# Mutating a minibinder against a PAS domain-containing protein

The target is a PAS domain-containing protein from Rhodospirillales.

Target sequence (possibly a single domain): MDASYSRELEARAEHPTIKRMIALWESKRAGRAAPLRADFDPAEMVFALGDLSLFDIKDNPRRYWCRLDGTRQVELFGVDCTGKHLDEAFSPDYYAIAHKSFTEVADSGLPGLYQRQIPYAGRLIRYEVALLPLSRDGTRIDMLLVVLTPHWD

Starting binder: LRKLLMFYGYSEETAQEIRNKFIEFIQQGKIDDAKKLMKSAFPEITDASVAKLVAALAEALLKGSSDFD

The predicted pose of the binder on its target:
Amino acid sequence: MDASYSRELEARAEHPTIKRMIALWESKRAGRAAPLRADFDPAEMVFALGDLSLFDIKDNPRRYWCRLDGTRQVELFGVDCTGKHLDEAFSPDYYAIAHKSFTEVADSGLPGLYQRQIPYAGRLIRYEVALLPLSRDGTRIDMLLVVLTPHWD
Amino acid sequence: LRKLLMFYGYSEETAQEIRNKFIEFIQQGKIDDAKKLMKSAFPEITDASVAKLVAALAEALLKGSSDFD
């Protein structure tokens, strides 16, 4: 992947936290298909405390297992999916939206950026989200880093 | 802190134990002990990174921010 791809996503992102996380992700990628989870220094991640979720990519069948769900995501959706699959934790309508974008990133290996406004749990929620591929050990893309910021009206 | 530890592969139970000890050290003003705890939890990061991490976490904790976790 050419670094211009992620630079274009960073420029298009609206929220400063998402812009900064895309830039950090690109710097850690260092020309590879994806950075390792271990490449990220905990001190470098503190600006996004509460905005991050991490999913394992599972295959046969394709599923996404939530290793941790960020505080912001829990506040927005009213569900902590930590320890659950995406299809187990959320309503079918949201699952369909999330599964599609998670799968686009997992299959392409390219980061994704989305601004969404969807009905959920009786209200309209608005958020911006970046999906950033990661590798556990450098052999394949097997994790997705999610950075999500709500847009409160 | 708890979710950050889980990001790096700690179980929820272990992350909670480390979190509770960190809170105890900060509440007692034992900053060097908090740094030793974070270095033990993240042995491959530099002392400068440990100091930055402890400062950011202590600030979030003392503000009562949900972002601490």

All structures and outcomes here are computational predictions, and none comes from a laboratory measurement.

The first trial puts L4A and Y8A into the starting binder, which is the template until a variant outperforms it. Predicted affinity decreases sharply. Both positions lie in the binder's first helix, where L4 rests against target P42, and Y8 touches target F40 and P42 while hydrogen bonding to the F40 backbone. Alanine has neither the reach of these side chains nor tyrosine's hydroxyl, which probably explains why the variant cannot be placed reliably on the target.

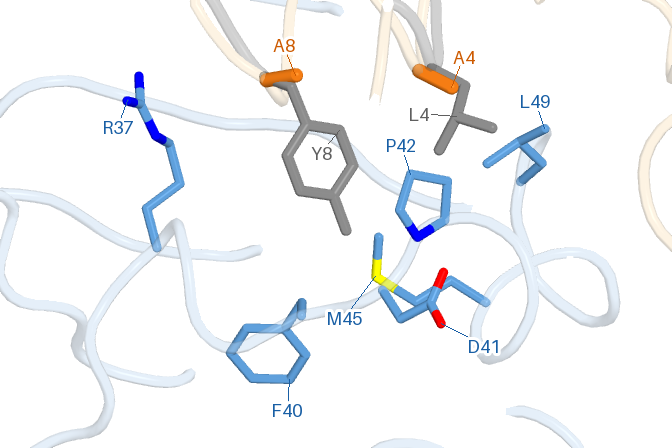
Binder mutations L4A and Y8A, with old side chains in gray, new ones in orange, and target R37, F40, D41, P42, M45 and L49 in blue. These views use one predicted model apiece and draw its polar contacts as dashes; the text goes by what most predictions agree on, which may be fewer bonds.

Trial 2 makes A48E and K63A in the fourth helix, and predicted affinity stays about the same. Neither position has a lasting contact with the target before or after, so the shift toward negative charge seems to fall outside the interface. The template is kept.

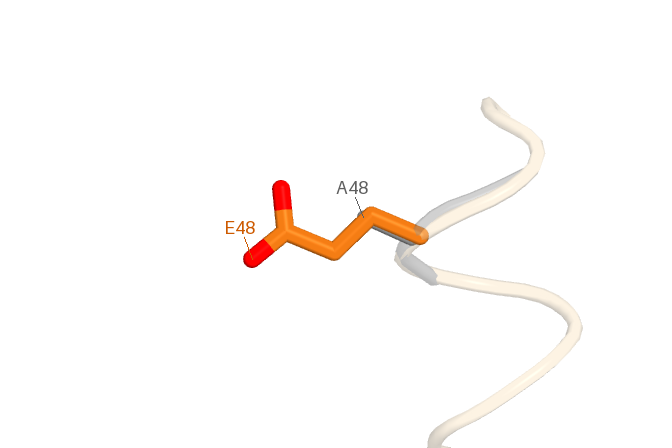
Binder mutation A48E, with no target residue near enough to draw.

Y8I and F42Y, in trial 3, are predicted to destabilize the complex severely. In the template, Y8 and the loop residue F42 both lean on target P42, and aromatic rings are good partners for proline. Isoleucine gives up the ring and hydroxyl at position 8, while position 42 gains a polar group. Either could be why no dependable binding arrangement emerges.

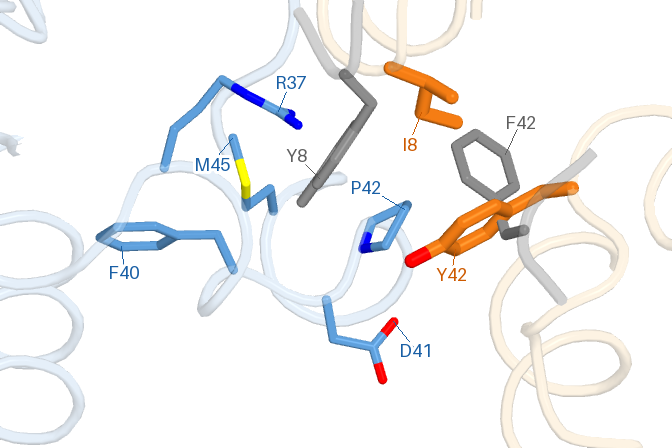
Binder mutations Y8I and F42Y beside target R37, F40, D41, P42 and M45.

Trial 4 pairs Y8I with A56K and underperforms badly in silico. Besides losing the tyrosine, it replaces a small fourth-helix residue that sits against target V46 with a long, charged one, a likely mismatch for valine. The binder's placement is too uncertain to separate the effects.

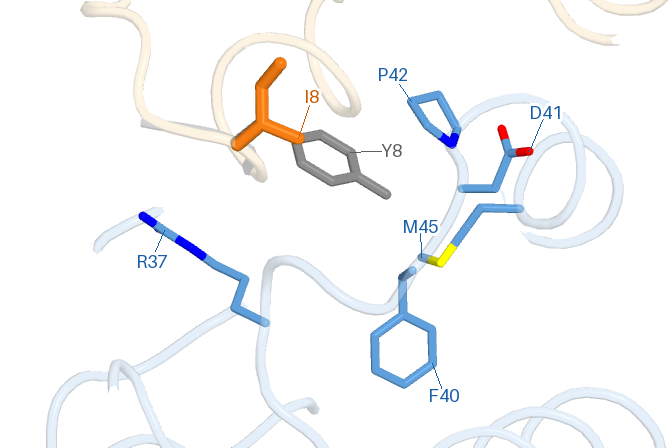
Binder mutation Y8I near target R37, F40, P42 and M45.

With F7Y, L57Y and D67M in trial 5, predicted affinity decreases. The template's F7, in the first helix, nestles among target R37, M45, L54 and L68, a largely nonpolar pocket where a hydroxyl may be hard to satisfy. Binder L57, in the fourth helix, only grazes target L49, whereas D67, in the tail, lies against L49 and forms a salt bridge with target R72. Methionine cannot make that bridge, though the variant's own contacts are unresolved.

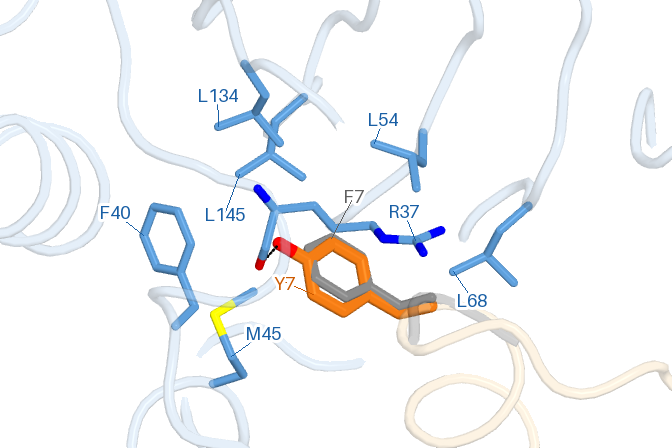
Binder mutation F7Y among target R37, M45, L54, L68 and L134.

Trial 6 combines A48E with S66D and performs much like the template in silico. Position 48 again makes no persistent contact. In the binder's tail, S66 brushes target T71, R72 and E75, and aspartate brings a negative charge close to that of E75. Any repulsion appears to cost little, perhaps because water screens it.

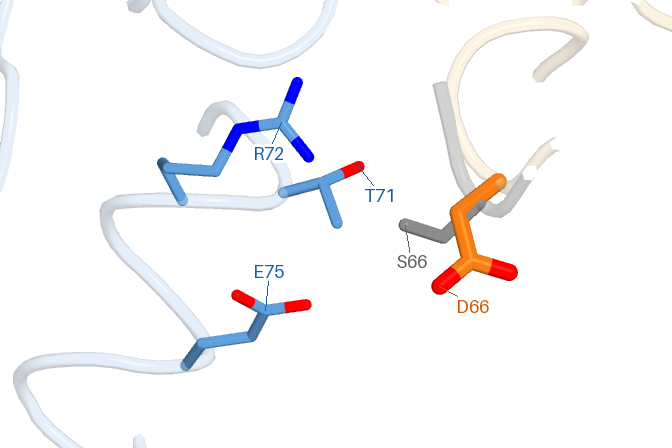
Binder mutation S66D beside target T71, R72 and E75.

In trial 7, L53S and D67I make the modelled interface deteriorate drastically. The template's L53 reaches from the fourth helix to cover target P42 and A43, a job for which serine is probably too small and polar. Isoleucine at 67 also removes the charge that pairs with target R72. The variant finds no well-defined position, and either loss might be responsible.

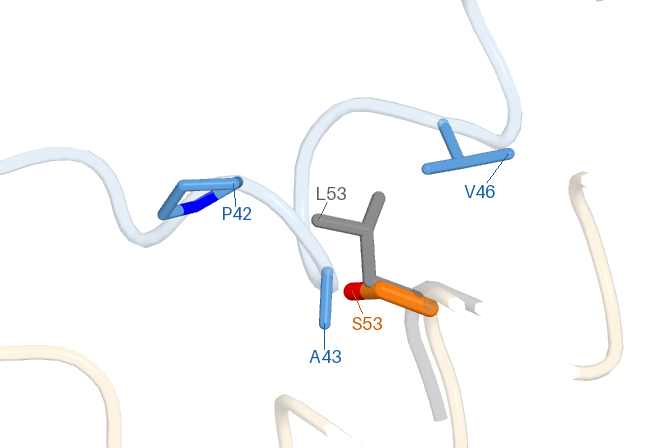
Binder mutation L53S with target P42, A43 and V46.

Trial 8 introduces L4H and S66V, and predicted affinity falls steeply. Histidine puts a polar ring where leucine met target P42, and valine replaces a serine in light contact with target T71, R72 and E75. No trustworthy bound structure results. Since position 66 tolerated aspartate, L4H is the likelier cause, though it is not tested alone.

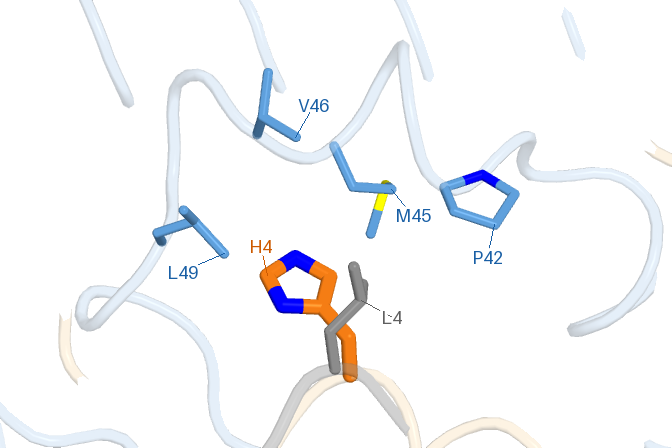
Binder mutation L4H, overlaid on the template's pose, with target P42, M45, V46 and L49.

The Y8L and D67P variant of trial 9 underperforms by a wide margin in silico. Leucine is hydrophobic but cannot reproduce tyrosine's hydrogen bond to the target F40 backbone. Proline stiffens the tail and offers target R72 no charge. Both are plausible reasons why the binder lacks a convincing fit, and the starting design remains the template.

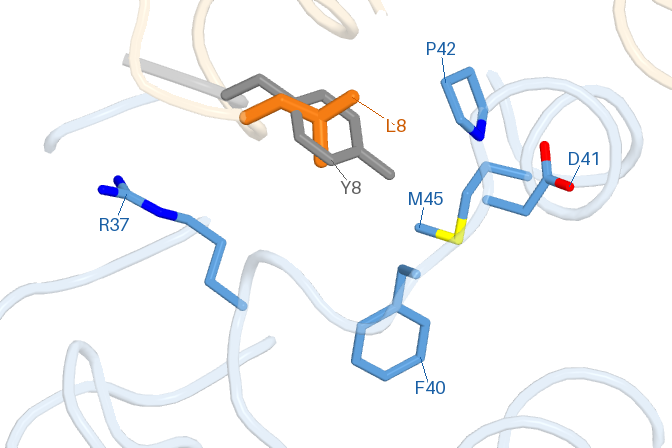
Binder mutation Y8L near target R37, F40, P42 and M45.

Trial 10 introduces A60L and S66K, and predicted affinity increases greatly. Binder A60, in the fourth helix, has no regular contact, but leucine just reaches target V46 and L49. Lysine at 66 turns serine's glancing contacts into a salt bridge with target E75. Both suit their surroundings, one extending nonpolar coverage and the other matching a charge, and this trial cannot divide the credit. The variant becomes the template.

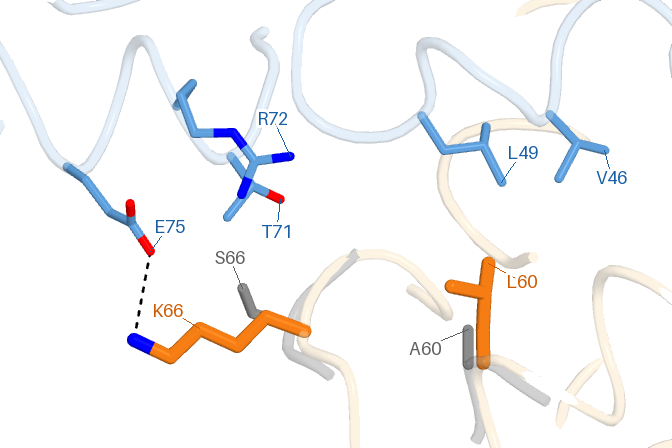
Binder mutations A60L and S66K with target V46, L49, T71, R72 and E75.

R19S, M38L and I45T, in trial 11, are predicted to stabilize the complex. Positions 19 and 38, in the second and third helices, do not engage the target in either form. Loop residue I45 presses on target P42, while threonine only skims D41 and P42. Elsewhere, binder F7 gains contact with target L134, and binder K3 loses its packing against target L68. These shifts do not clearly explain the gain. All three mutations join the template.

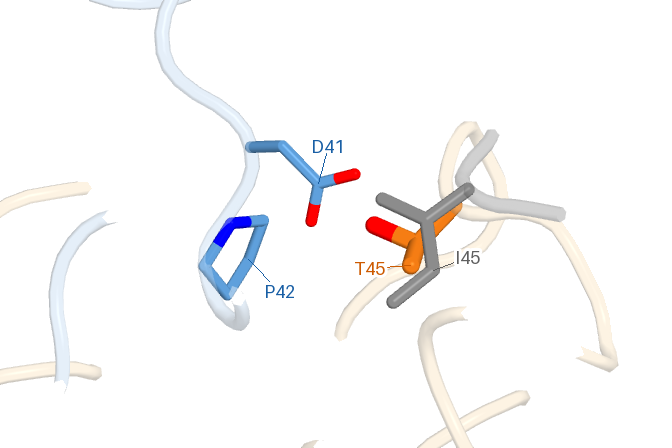
Binder mutation I45T beside target D41 and P42.

Trial 12 makes K52V, A56W and D67I, and the modelled interface deteriorates severely. In the fourth helix, valine loses K52's faint contact with target A43, and tryptophan at 56 spreads from target V46 onto L49. Isoleucine at 67 lies against L49 but cannot pair with target R72. Binder S49 also loses its hydrogen bond to target D41, and binder M6 and F7 part from target L68 and L134, respectively. The bulky tryptophan may push the binder out of position, and the missing charge may matter too.

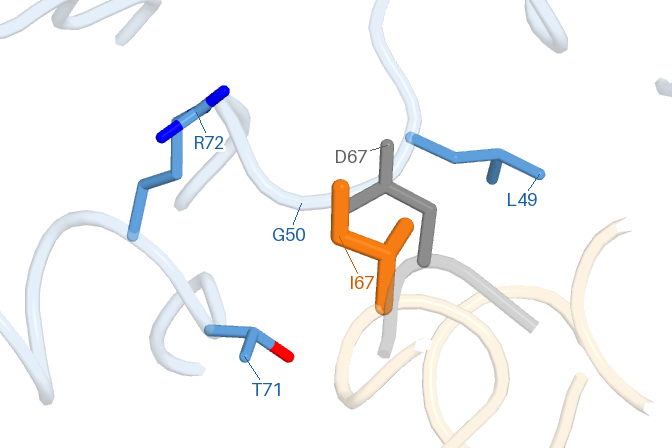
Binder mutation D67I with target L49, G50, T71 and R72.

Predicted affinity decreases sharply with Y8N and K66H in trial 13. Asparagine makes only faint contact with target R37, F40 and P42 and misses the hydrogen bond to F40, while histidine gives up the bridge to target E75. Binder F7 gains contact with target F40 but loses L134, binder T45 replaces S49 in bonding to target D41, and binder A56 leaves target V46. A short polar side chain seems no substitute for the tyrosine.

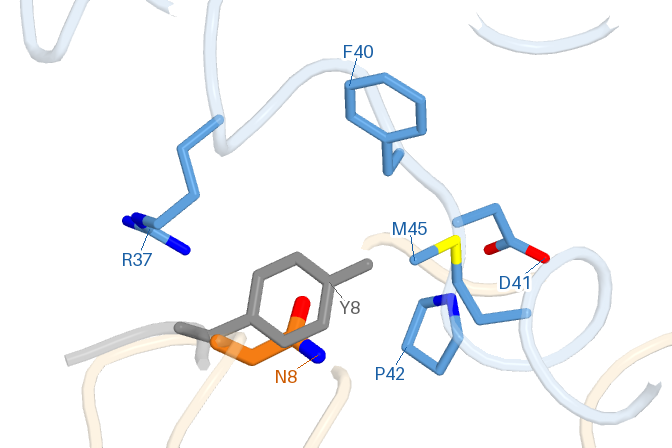
Binder mutation Y8N near target R37, F40, D41 and P42.

Trial 14, with S40E and K66S, leaves predicted affinity essentially unchanged. Position 40, in the third helix, stays out of the interface. Restoring serine at 66 trades the salt bridge with target E75 for light contacts, and binder F7 loses target L134. The bridge therefore looks dispensable, which suggests without proving it that A60L mattered more in trial 10. The template retains S40 and K66.

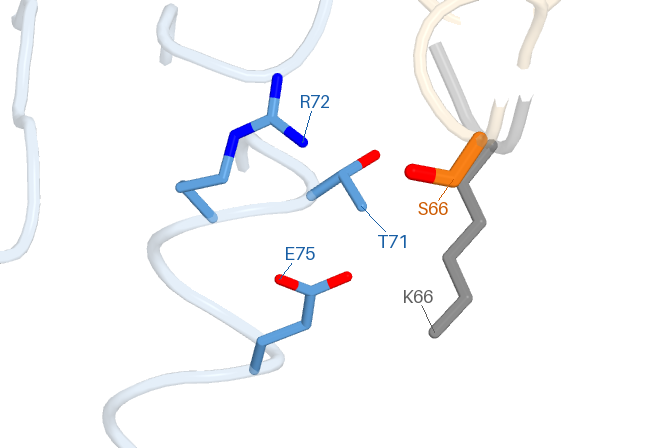
Binder mutation K66S beside target T71, R72 and E75.

Trial 15 brings F7W, S49K and A56M, which are predicted to destabilize the complex greatly. Tryptophan touches more of the pocket, adding target F40 and L145, but the backbone hydrogen bond from position 7 to target R37 disappears. Lysine at 49 loses serine's hydrogen bond to target D41 and merely brushes it, despite the opposite charges. Methionine keeps the contact with target V46. Binder K3 also loses its bond to target T71, and binder D67 its contact with target L49, so the larger side chains may be disturbing the overall fit.

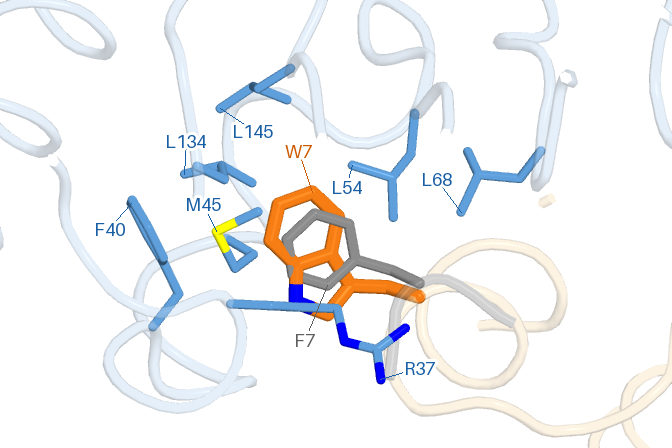
Binder mutation F7W among target R37, F40, M45, L54, L68, L134 and L145.

The A15G and D69S variant of trial 16 outperforms the template in silico. Position 15, in the second helix, has no sustained target contact either way. At the binder's C-terminus, serine lightly meets target T71, where aspartate had no steady partner. Shedding a negative charge may help near this partly acidic surface, but so slight a contact explains little. Both mutations are carried forward.

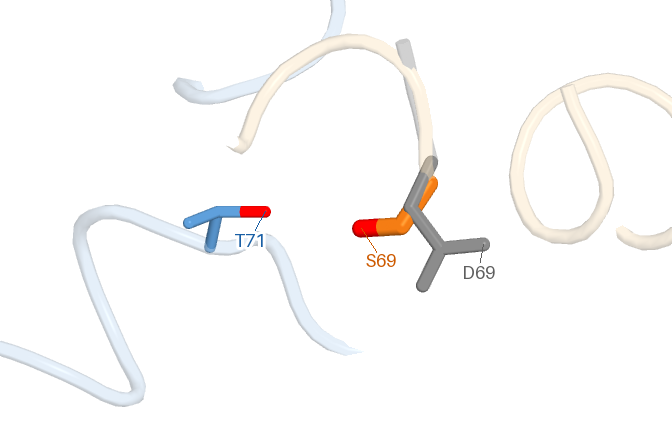
Binder mutation D69S beside target T71.

Trial 17 makes N20D and Q27K in the second helix, and predicted affinity holds roughly level. Neither the original amides nor their charged replacements keep contact with the target, which fits the lack of effect. The template stays as it is.

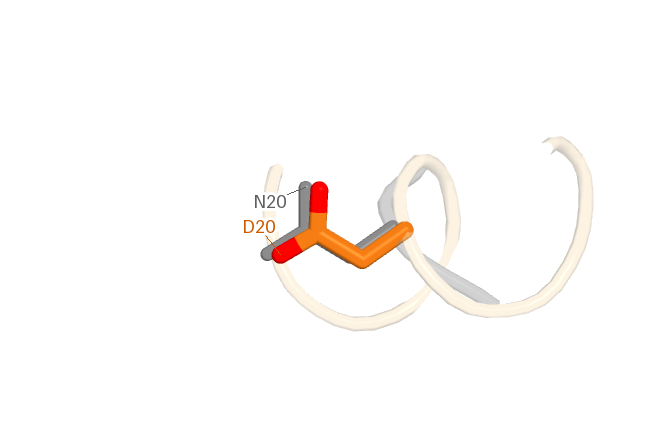
Binder mutation N20D, with no target residue near enough to draw.

The best design overall is that of trial 16, which carries A15G, R19S, M38L, I45T, A60L, S66K and D69S. It far outperforms the starting binder in silico, and its interface is predicted with confidence.

Final binder: LRKLLMFYGYSEETGQEISNKFIEFIQQGKIDDAKKLLKSAFPETTDASVAKLVAALAELLLKGSKDFS

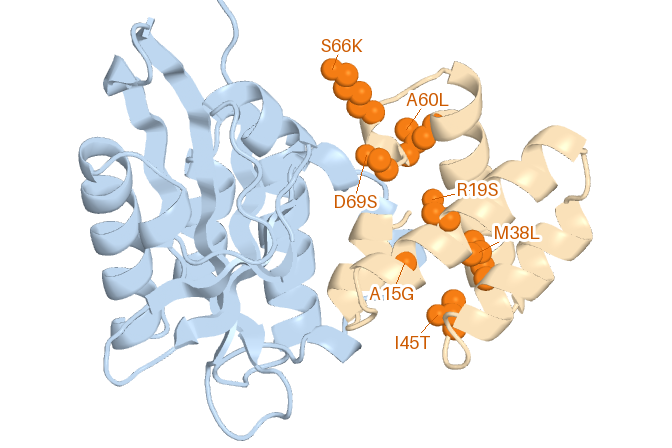
The final complex, with the target in pale blue, the binder in pale orange, and side chains that differ from the start as orange spheres.

Against this target, the predictions favor an aromatic pair on the binder's first helix. F7 fills the pocket of target R37, M45, L54, L68 and L134, while Y8 lies on target P42 and hydrogen bonds to the F40 backbone. Nonpolar residues support them: binder F42 and L53 around target P42, a small A56 against target V46, L4 now against target L49, and L60 near those last two. The favored polar partners are binder K3 for the target's D69 backbone and T71, binder S49 for target D41, and an acidic D67 for target R72. Binder K66 pairs with target E75, although serine appears to serve about as well.

Because the mutations come in groups, each position's role is an inference. Still, every variant that replaces L4, F7, Y8, L53 or D67, or enlarges A56, underperforms in silico. The predictions favor keeping those residues, avoiding extra bulk where the binder already fits, and seeking gains at the edge of the interface.